Reading a Minibinder Interface on a Mushroom Protein

How does one helical protein hold on to a surface that is acidic in one region and oily in the next? Carboxylates must keep their water or find polar partners, while hydrocarbon side chains favor burial against a matching shape. Our target, the hydrophobic surface binding protein of Agaricus bisporus, poses both problems to an 84-residue minibinder.

The target sequence: MQLKSLVYLGSAFTLVFGATTQDVLNDINTLRSRLNTLDNDLHGFSGGILDALAIHNAATSVQSATDDTTSDVQDVPTPISEADAQSILDAITGIAPIIKDSLTTIVAKKSDFESVPLGGISIARGDLNNLAGSTSNLEDALIASTPADLLDEANAIRNEIDAAFAAAIAAF

The starting binder: EEEEEELRRRAHRRRKRRRRLMRKLNQLQQQFQILQMMMRMIESERDSSSDSSETREILEEIRRMLRKVGRKMKKIKRELAALQ

Predicted starting complex, target first:
Amino acid sequence: MQLKSLVYLGSAFTLVFGATTQDVLNDINTLRSRLNTLDNDLHGFSGGILDALAIHNAATSVQSATDDTTSDVQDVPTPISEADAQSILDAITGIAPIIKDSLTTIVAKKSDFESVPLGGISIARGDLNNLAGSTSNLEDALIASTPADLLDEANAIRNEIDAAFAAAIAAF
Amino acid sequence: EEEEEELRRRAHRRRKRRRRLMRKLNQLQQQFQILQMMMRMIESERDSSSDSSETREILEEIRRMLRKVGRKMKKIKRELAALQ
């Protein structure tokens, strides 16, 4: 390398031993599993207090996996290779239907949540808003790490998921 | 130089694990508080209305959930202590 040491010093300050793209893909697999649990719990829900508690617990588990994913995405050195970015984008695209199904289902079950005592509907609404916030943080991290030529695809899936959350929050 | 890089990687992995454990512990603490509140409110209403086998089953399930959450919190606290 014939560039001056000053140029390398600037680059060395940004070198961080952090997460890998495989770590992010593993996190997304965990997130998919927790989303499936939440989705299943919502589909079986008919208003019982213990079932509402299980849904709350599944929602916080999804939020935790989402935040863990965000943390790893932020730790992956940028720019991410085209192949790795496409793999991550494919993984997110694969979980989007589960997200949209859960959001549609929770809205369909609003009256069942209203029947839950001890503020069940308020807890569920809080979980919905918290998941939207955590999802937005993950999306921001992913967009920041996405190569320019994949940004259109990444923004399309972000807009799809954001629209689904906005519709659910408005209806719930 | 190579040894210093490995030490930085180990430190980074330890910080990441600690952060994830703390996040999980916070969520378990919230679950524990909600379960305790539910149990207290159900027991208060039970005194003012007729006792039922369904109410007793719900209280027993909440107690089982409290024990499970408590065990998970204890395990995480031990793991956090081991990371120092």

Every structure and outcome here is computed, and none is measured. Each step makes one replacement in the binder and compares it with the baseline, the best design so far.

We begin with I58Y. Ile58, on the binder's second helix, rests against the target's Ile49 and Leu50. Is binding worse or better with tyrosine here?

Prediction: far worse. No reliable bound arrangement emerges, so we have no new contacts to inspect. A large ring with a polar tip may fit poorly where a compact hydrocarbon sat. We keep isoleucine.

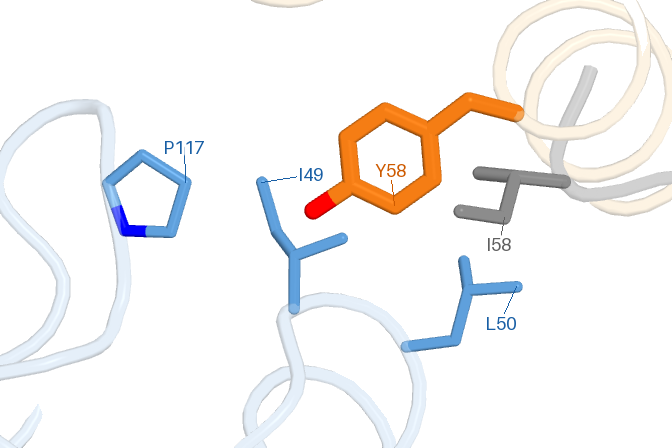
I58Y beside the target's Ile49, Leu50 and Pro117, with the old side chain gray, the new one orange and target residues blue. The close-ups each come from a single predicted structure, whose polar contacts are dashed; the text goes by what most predictions agree on, which may be fewer bonds.

Lys16, on the binder's first helix, forms salt bridges with the target's Asp23 and Asp72. Does K16E strengthen binding?

Prediction: no, binding gets much weaker. The binder finds no convincing placement. Losing the positive charge probably removes an anchor, and a carboxylate facing two aspartates would add repulsion. Lysine stays.

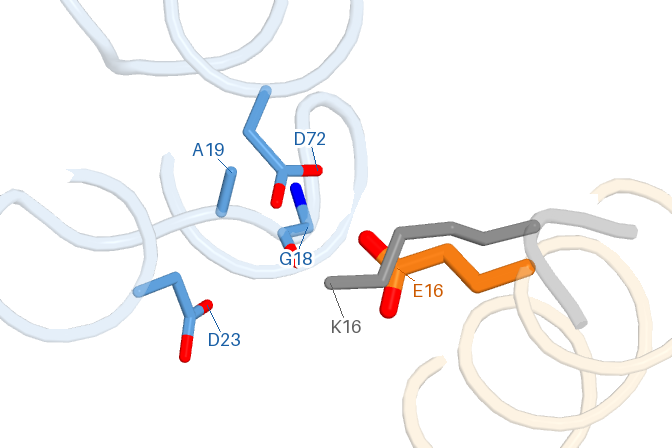
K16E with the target's Gly18, Ala19, Asp23 and Asp72.

One turn along, the binder's Arg20 pairs with the target's Asp27 and Asp72 and leans on Asp68. Does R20F make a better binder?

Prediction: no, a much worse one. Again the complex has no dependable geometry. Phenylalanine offers bulk but neither charge nor hydrogen bond donors, which likely leaves these aspartates poorly compensated. We retain arginine.

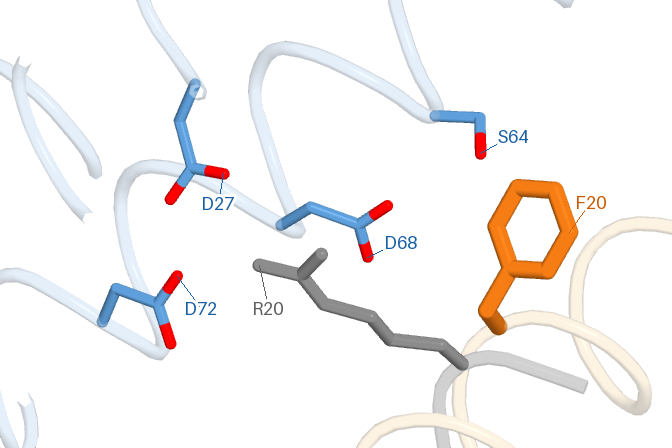
R20F among the target's Asp27, Ser64, Asp68 and Asp72.

Glu61, on the binder's second helix, lies against the target's Leu50. Does the E61K variant gain or lose affinity?

Prediction: neither; affinity is about the same. Lysine still touches Leu50, while the binder shifts and trades some salt bridges elsewhere. Both side chains have a hydrocarbon stem, which may matter more to a leucine than the charge at the tip. The baseline stands.

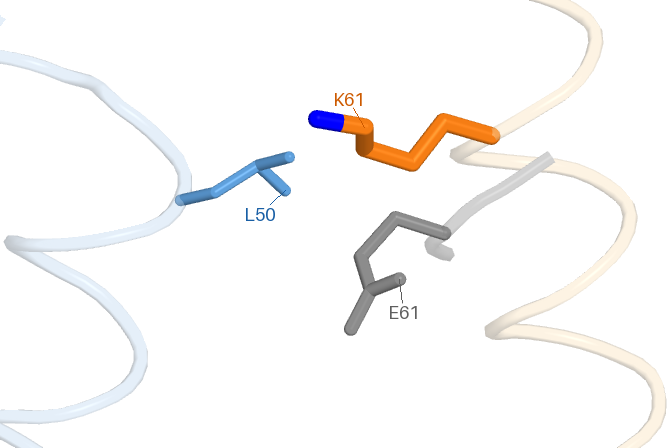
E61K next to the target's Leu50.

Arg8, near the binder's amino terminus, has no consistent partner on the starting complex. With R8S, does the binder become less sticky?

Prediction: no, about equally sticky. Serine has no regular partner either. The binder moves, and its His12 and Lys16 pick up the target's Asp75 as other contacts lapse, apparently an even exchange. We do not adopt it.

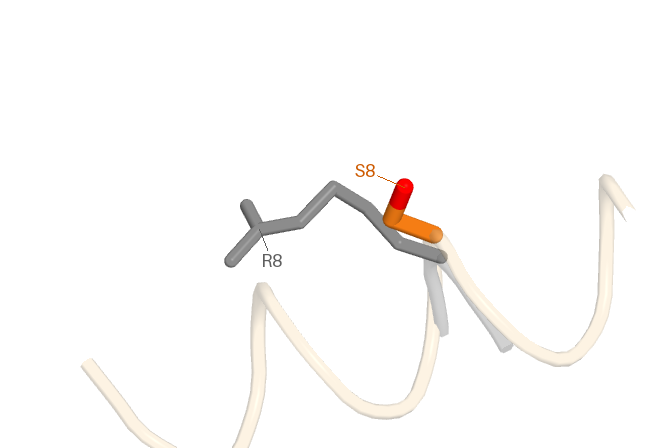
R8S, with the old binder laid onto the new pose and no target residue near enough to draw.

Farther down the first helix, the binder's Leu35 sits against the target's Leu53. Does L35I tend to improve or spoil binding?

Prediction: it tends to improve it. Yet isoleucine only grazes the target's Leu53 and Asn57. The binder shifts, its Lys16 leaving the target's Asp23 for Ser71 and Asp75. Branching nearer the backbone may alter how the helix settles, but R8S produces a similar exchange without benefit, so the contacts do not explain the gain. L35I joins the baseline.

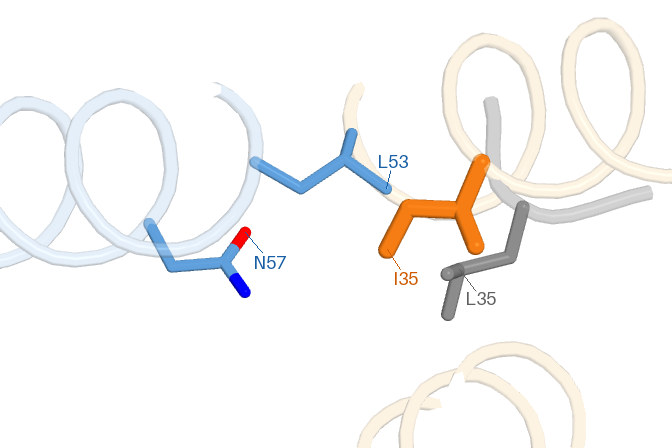
L35I with the target's Leu53 and Asn57.

Ile62, on the binder's second helix, contacts the target's Leu50. Is binding worse or better with I62A?

Prediction: far worse. No trustworthy docking remains. A lone methyl group probably leaves Leu50 uncovered, and it might also loosen the fit between the binder's own helices. Isoleucine remains.

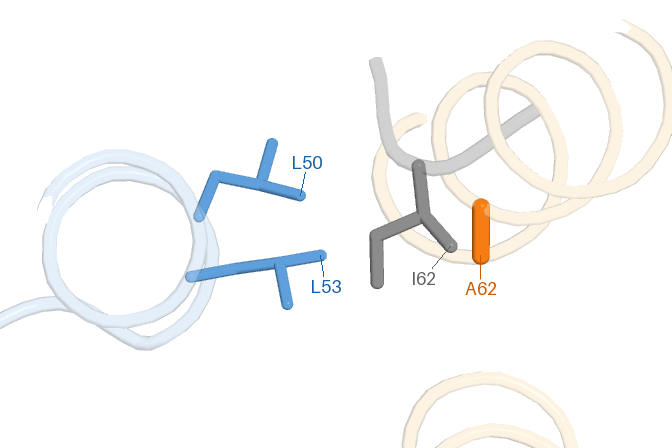
I62A near the target's Leu50 and Leu53.

In this baseline, the binder's Lys24 forms a salt bridge with the target's Asp68. Does K24F strengthen binding?

Prediction: no, it weakens greatly. Phenylalanine finds no lasting contact. The likely cost is giving up a charge pair for an oily ring with nothing to bury itself against. We keep lysine.

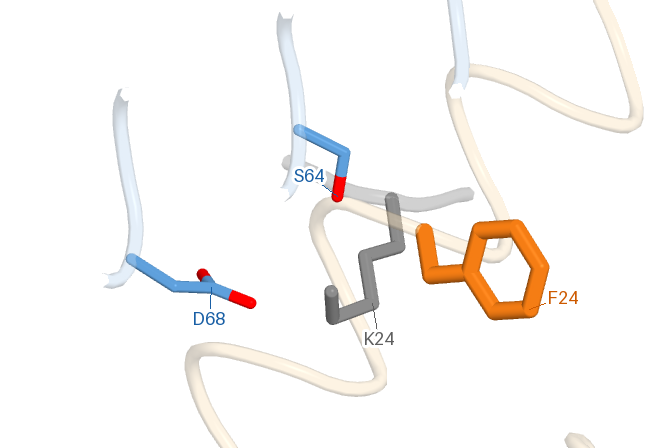
K24F with the target's Ser64 and Asp68.

The binder's His12, early in the first helix, now hydrogen bonds to the target's Asp75. Does H12Y make a better binder?

Prediction: yes, it does. Tyrosine keeps a hydrogen bond to Asp75 and also nestles against that residue and the target's loop at Phe17 and Gly18. As the binder shifts, its Arg8 reaches Phe17, and its Lys16 and Arg19 regain the target's Asp23 and Asp75, respectively. A longer ring with a hydroxyl seems to serve both the loop and the acid. H12Y is carried forward alongside L35I.

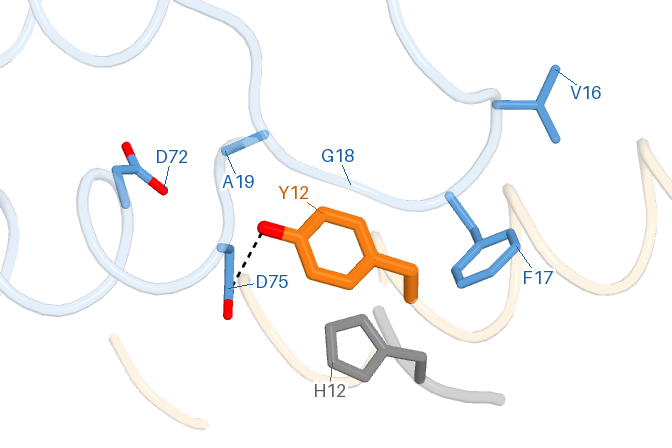
H12Y with the target's loop from Val16 to Ala19, plus Asp72 and Asp75.

Midway along the first helix, the binder's Gln27 touches the target's Thr60, Ser61 and Ser64, hydrogen bonding to Ser64. Does Q27N gain or lose affinity?

Prediction: it loses affinity. Asparagine merely brushes Thr60 and Ser64. It offers the same amide on a stem one carbon shorter, so reach is probably what is missing. Glutamine stays.

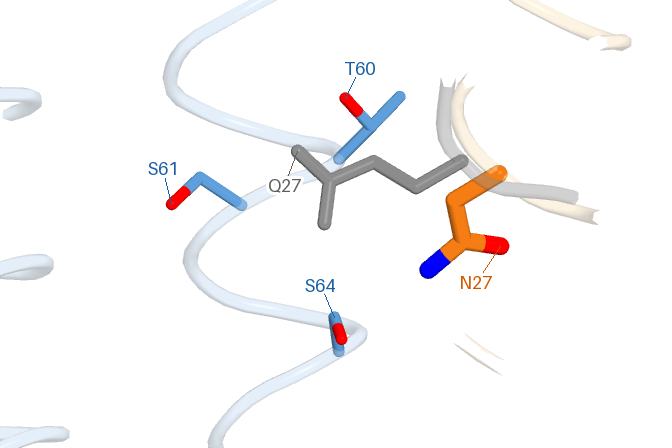
Q27N facing the target's Thr60, Ser61 and Ser64.

The binder's Met37, also on the first helix, makes only glancing contact with the target's Ile123. With M37Q, does the binder become less sticky?

Prediction: yes, much less sticky. Glutamine holds no stable contact, and far away the binder's Arg8 and Tyr12 lose the target's Phe17. A polar amide may suit this oily edge poorly, though so faint an original contact hardly accounts for so large a loss. We retain methionine.

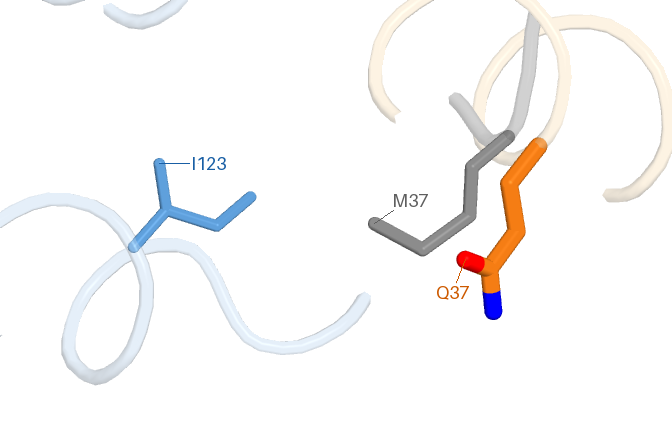
M37Q beside the target's Ile123.

Next door, the binder's Met38 presses against the target's Ile49 and Leu53. Does M38L tend to improve or spoil binding?

Prediction: it spoils it badly. Leucine keeps Ile49 but exchanges Leu53 for the target's Leu118. The binder shifts, and its Arg23 loses close contact with the target's Ser64, Asp67 and Asp68. Since both residues are hydrophobic, shape is the likely issue: a flexible, unbranched chain may fit where a forked one cannot. The baseline holds.

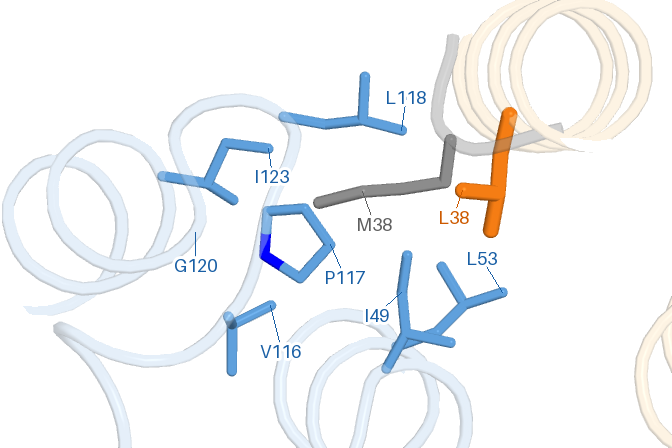
M38L among the target's Ile49, Leu53, Val116, Pro117, Leu118 and Ile123.

Near the start of the first helix, the binder's Glu5 lies against the target's Val16. Is binding worse or better with E5T?

Prediction: far worse. Threonine does not maintain contact with the target. The binder's Tyr12 also loses the target's Gly18, and several salt bridges change partners. Glutamate may help seat this end of the helix, though one contact with valine is a thin explanation. We keep it.

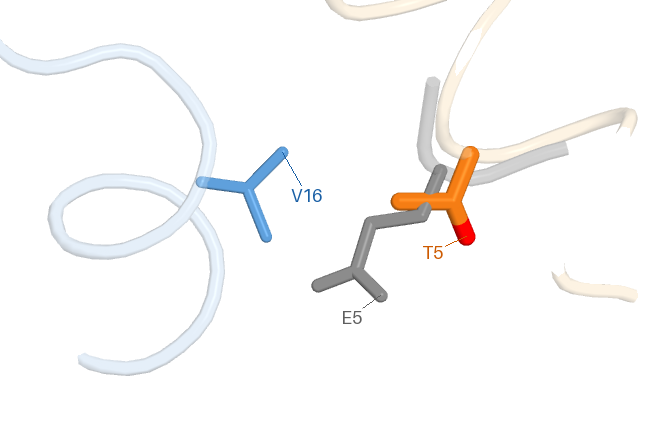
E5T near the target's Val16, with the old binder laid onto the new pose.

Late in the first helix, the binder's Ile42 covers the target's Ile49. Does I42N strengthen binding?

Prediction: no, binding gets weaker. Asparagine only skims the target's Ile49 and Leu118. These hydrocarbons offer an amide no hydrogen bonds, so the replacement probably gives up burial for nothing in return. Isoleucine stays.

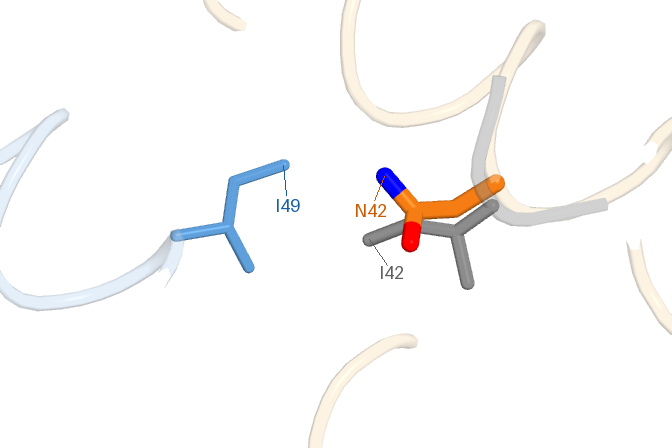
I42N next to the target's Ile49.

Return to the binder's Glu5 and its contact with the target's Val16. Does E5Q, which keeps the length and removes the charge, make a better binder?

Prediction: no, a much worse one. Glutamine also fails to hold a contact, the binder shifts, and its Arg8 and Tyr12 lose the target's Phe17. Length alone therefore cannot explain both results at this position. The shared loss of negative charge may matter, perhaps for the stability of this arginine-rich helix, but no target contact shows why. Glutamate remains.

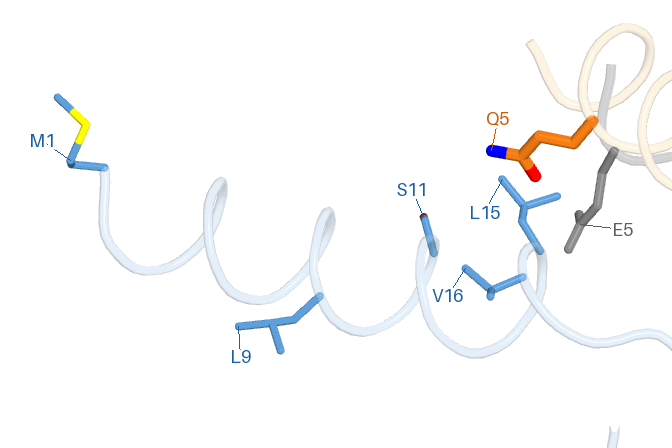
E5Q with the target's Met1, Leu9, Ser11, Leu15 and Val16.

The binder's Arg19, on the first helix, forms a salt bridge with the target's Asp75. Does R19K gain or lose affinity?

Prediction: it loses a great deal. Lysine has no persistent partner, and the binder's Lys16 leaves the target's Asp23 to take up Asp75. Charge is conserved, so arginine's longer reach and broad hydrogen bonding group are the likely advantages. We keep arginine.

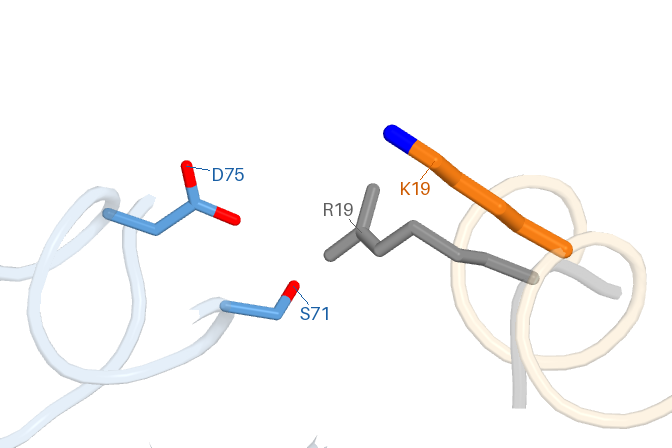
R19K with the target's Ser71 and Asp75.

One turn on, the binder's Arg23 touches the target's Ser64, Asp67 and Asp68, with a salt bridge to Asp68 and a hydrogen bond to Ser71. With R23Q, does the binder become less sticky?

Prediction: no, about equally sticky. Glutamine keeps only Ser64, but the binder shifts and its Tyr12 finds the target's Ala19, Asp23 and Asp72 while giving up other contacts. That rearrangement may compensate, so a well-connected residue need not be indispensable. The baseline is unchanged.

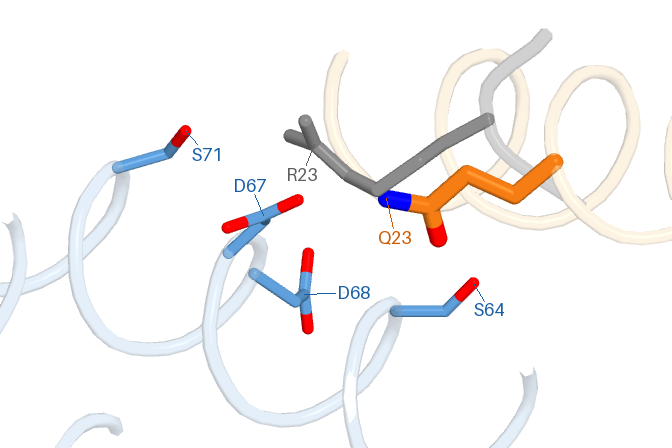
R23Q with the target's Ser64, Asp67, Asp68 and Ser71.

In our baseline, the binder's Lys16 again bridges the target's Asp23 and Asp72. Does K16L tend to improve or spoil binding?

Prediction: it spoils it severely. Leucine touches the target's Asp75 but cannot form salt bridges, and the binder's Arg19 loses its pairing with that aspartate. Since both neutral and negative replacements fare badly, the positive charge itself seems important. Lysine stays.

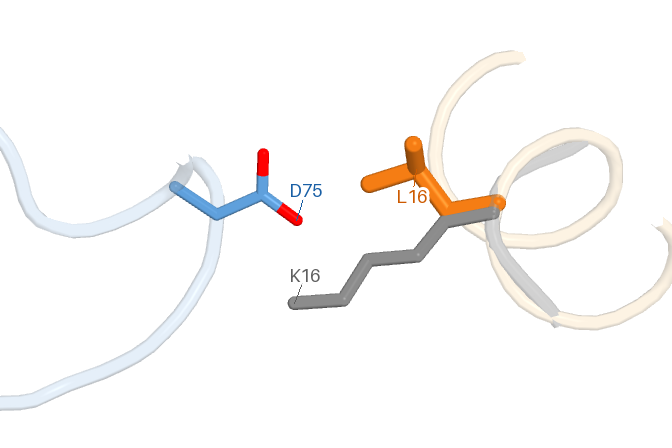
K16L near the target's Asp75, with the old binder laid onto the new pose.

The best design overall carries L35I and H12Y. It is predicted to bind far better than the start, with a confidently modelled interface.

Its sequence: EEEEEELRRRAYRRRKRRRRLMRKLNQLQQQFQIIQMMMRMIESERDSSSDSSETREILEEIRRMLRKVGRKMKKIKRELAALQ

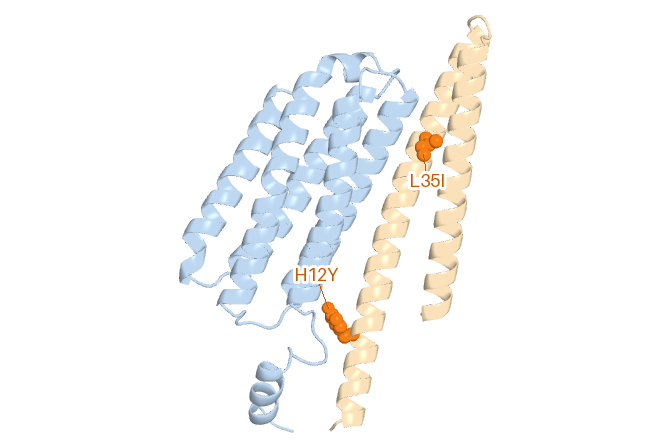
The final complex, with the target pale blue, the binder pale orange and the side chains that differ from the start as orange spheres.

So what does this target want? Across its acidic region, the predictions favor positive side chains on the binder: Lys16 for the target's Asp23 and Asp72, Arg20 for Asp27 and Asp72, and specifically arginine at 19 for Asp75. They favor the binder's Tyr12 between that acid and the target's loop, Glu5 beside the loop, and the full reach of Gln27 toward the target's Ser64. Lysine also beats phenylalanine at binder position 24, although in the final model it lies near the target's like-charged Arg34.

Around the target's Ile49, Leu50, Leu53 and Ile123, the predictions favor hydrophobic residues of particular shapes: the binder's Ile35, Met37, Met38, Ile42, Ile58 and Ile62. Binder positions 8, 23 and 61 tolerate the replacements tried. The predictions argue against oily or acidic groups in place of the binder's lysine and arginine anchors, against amides on the hydrophobic patch, and against assuming that a similar side chain will fit equally well.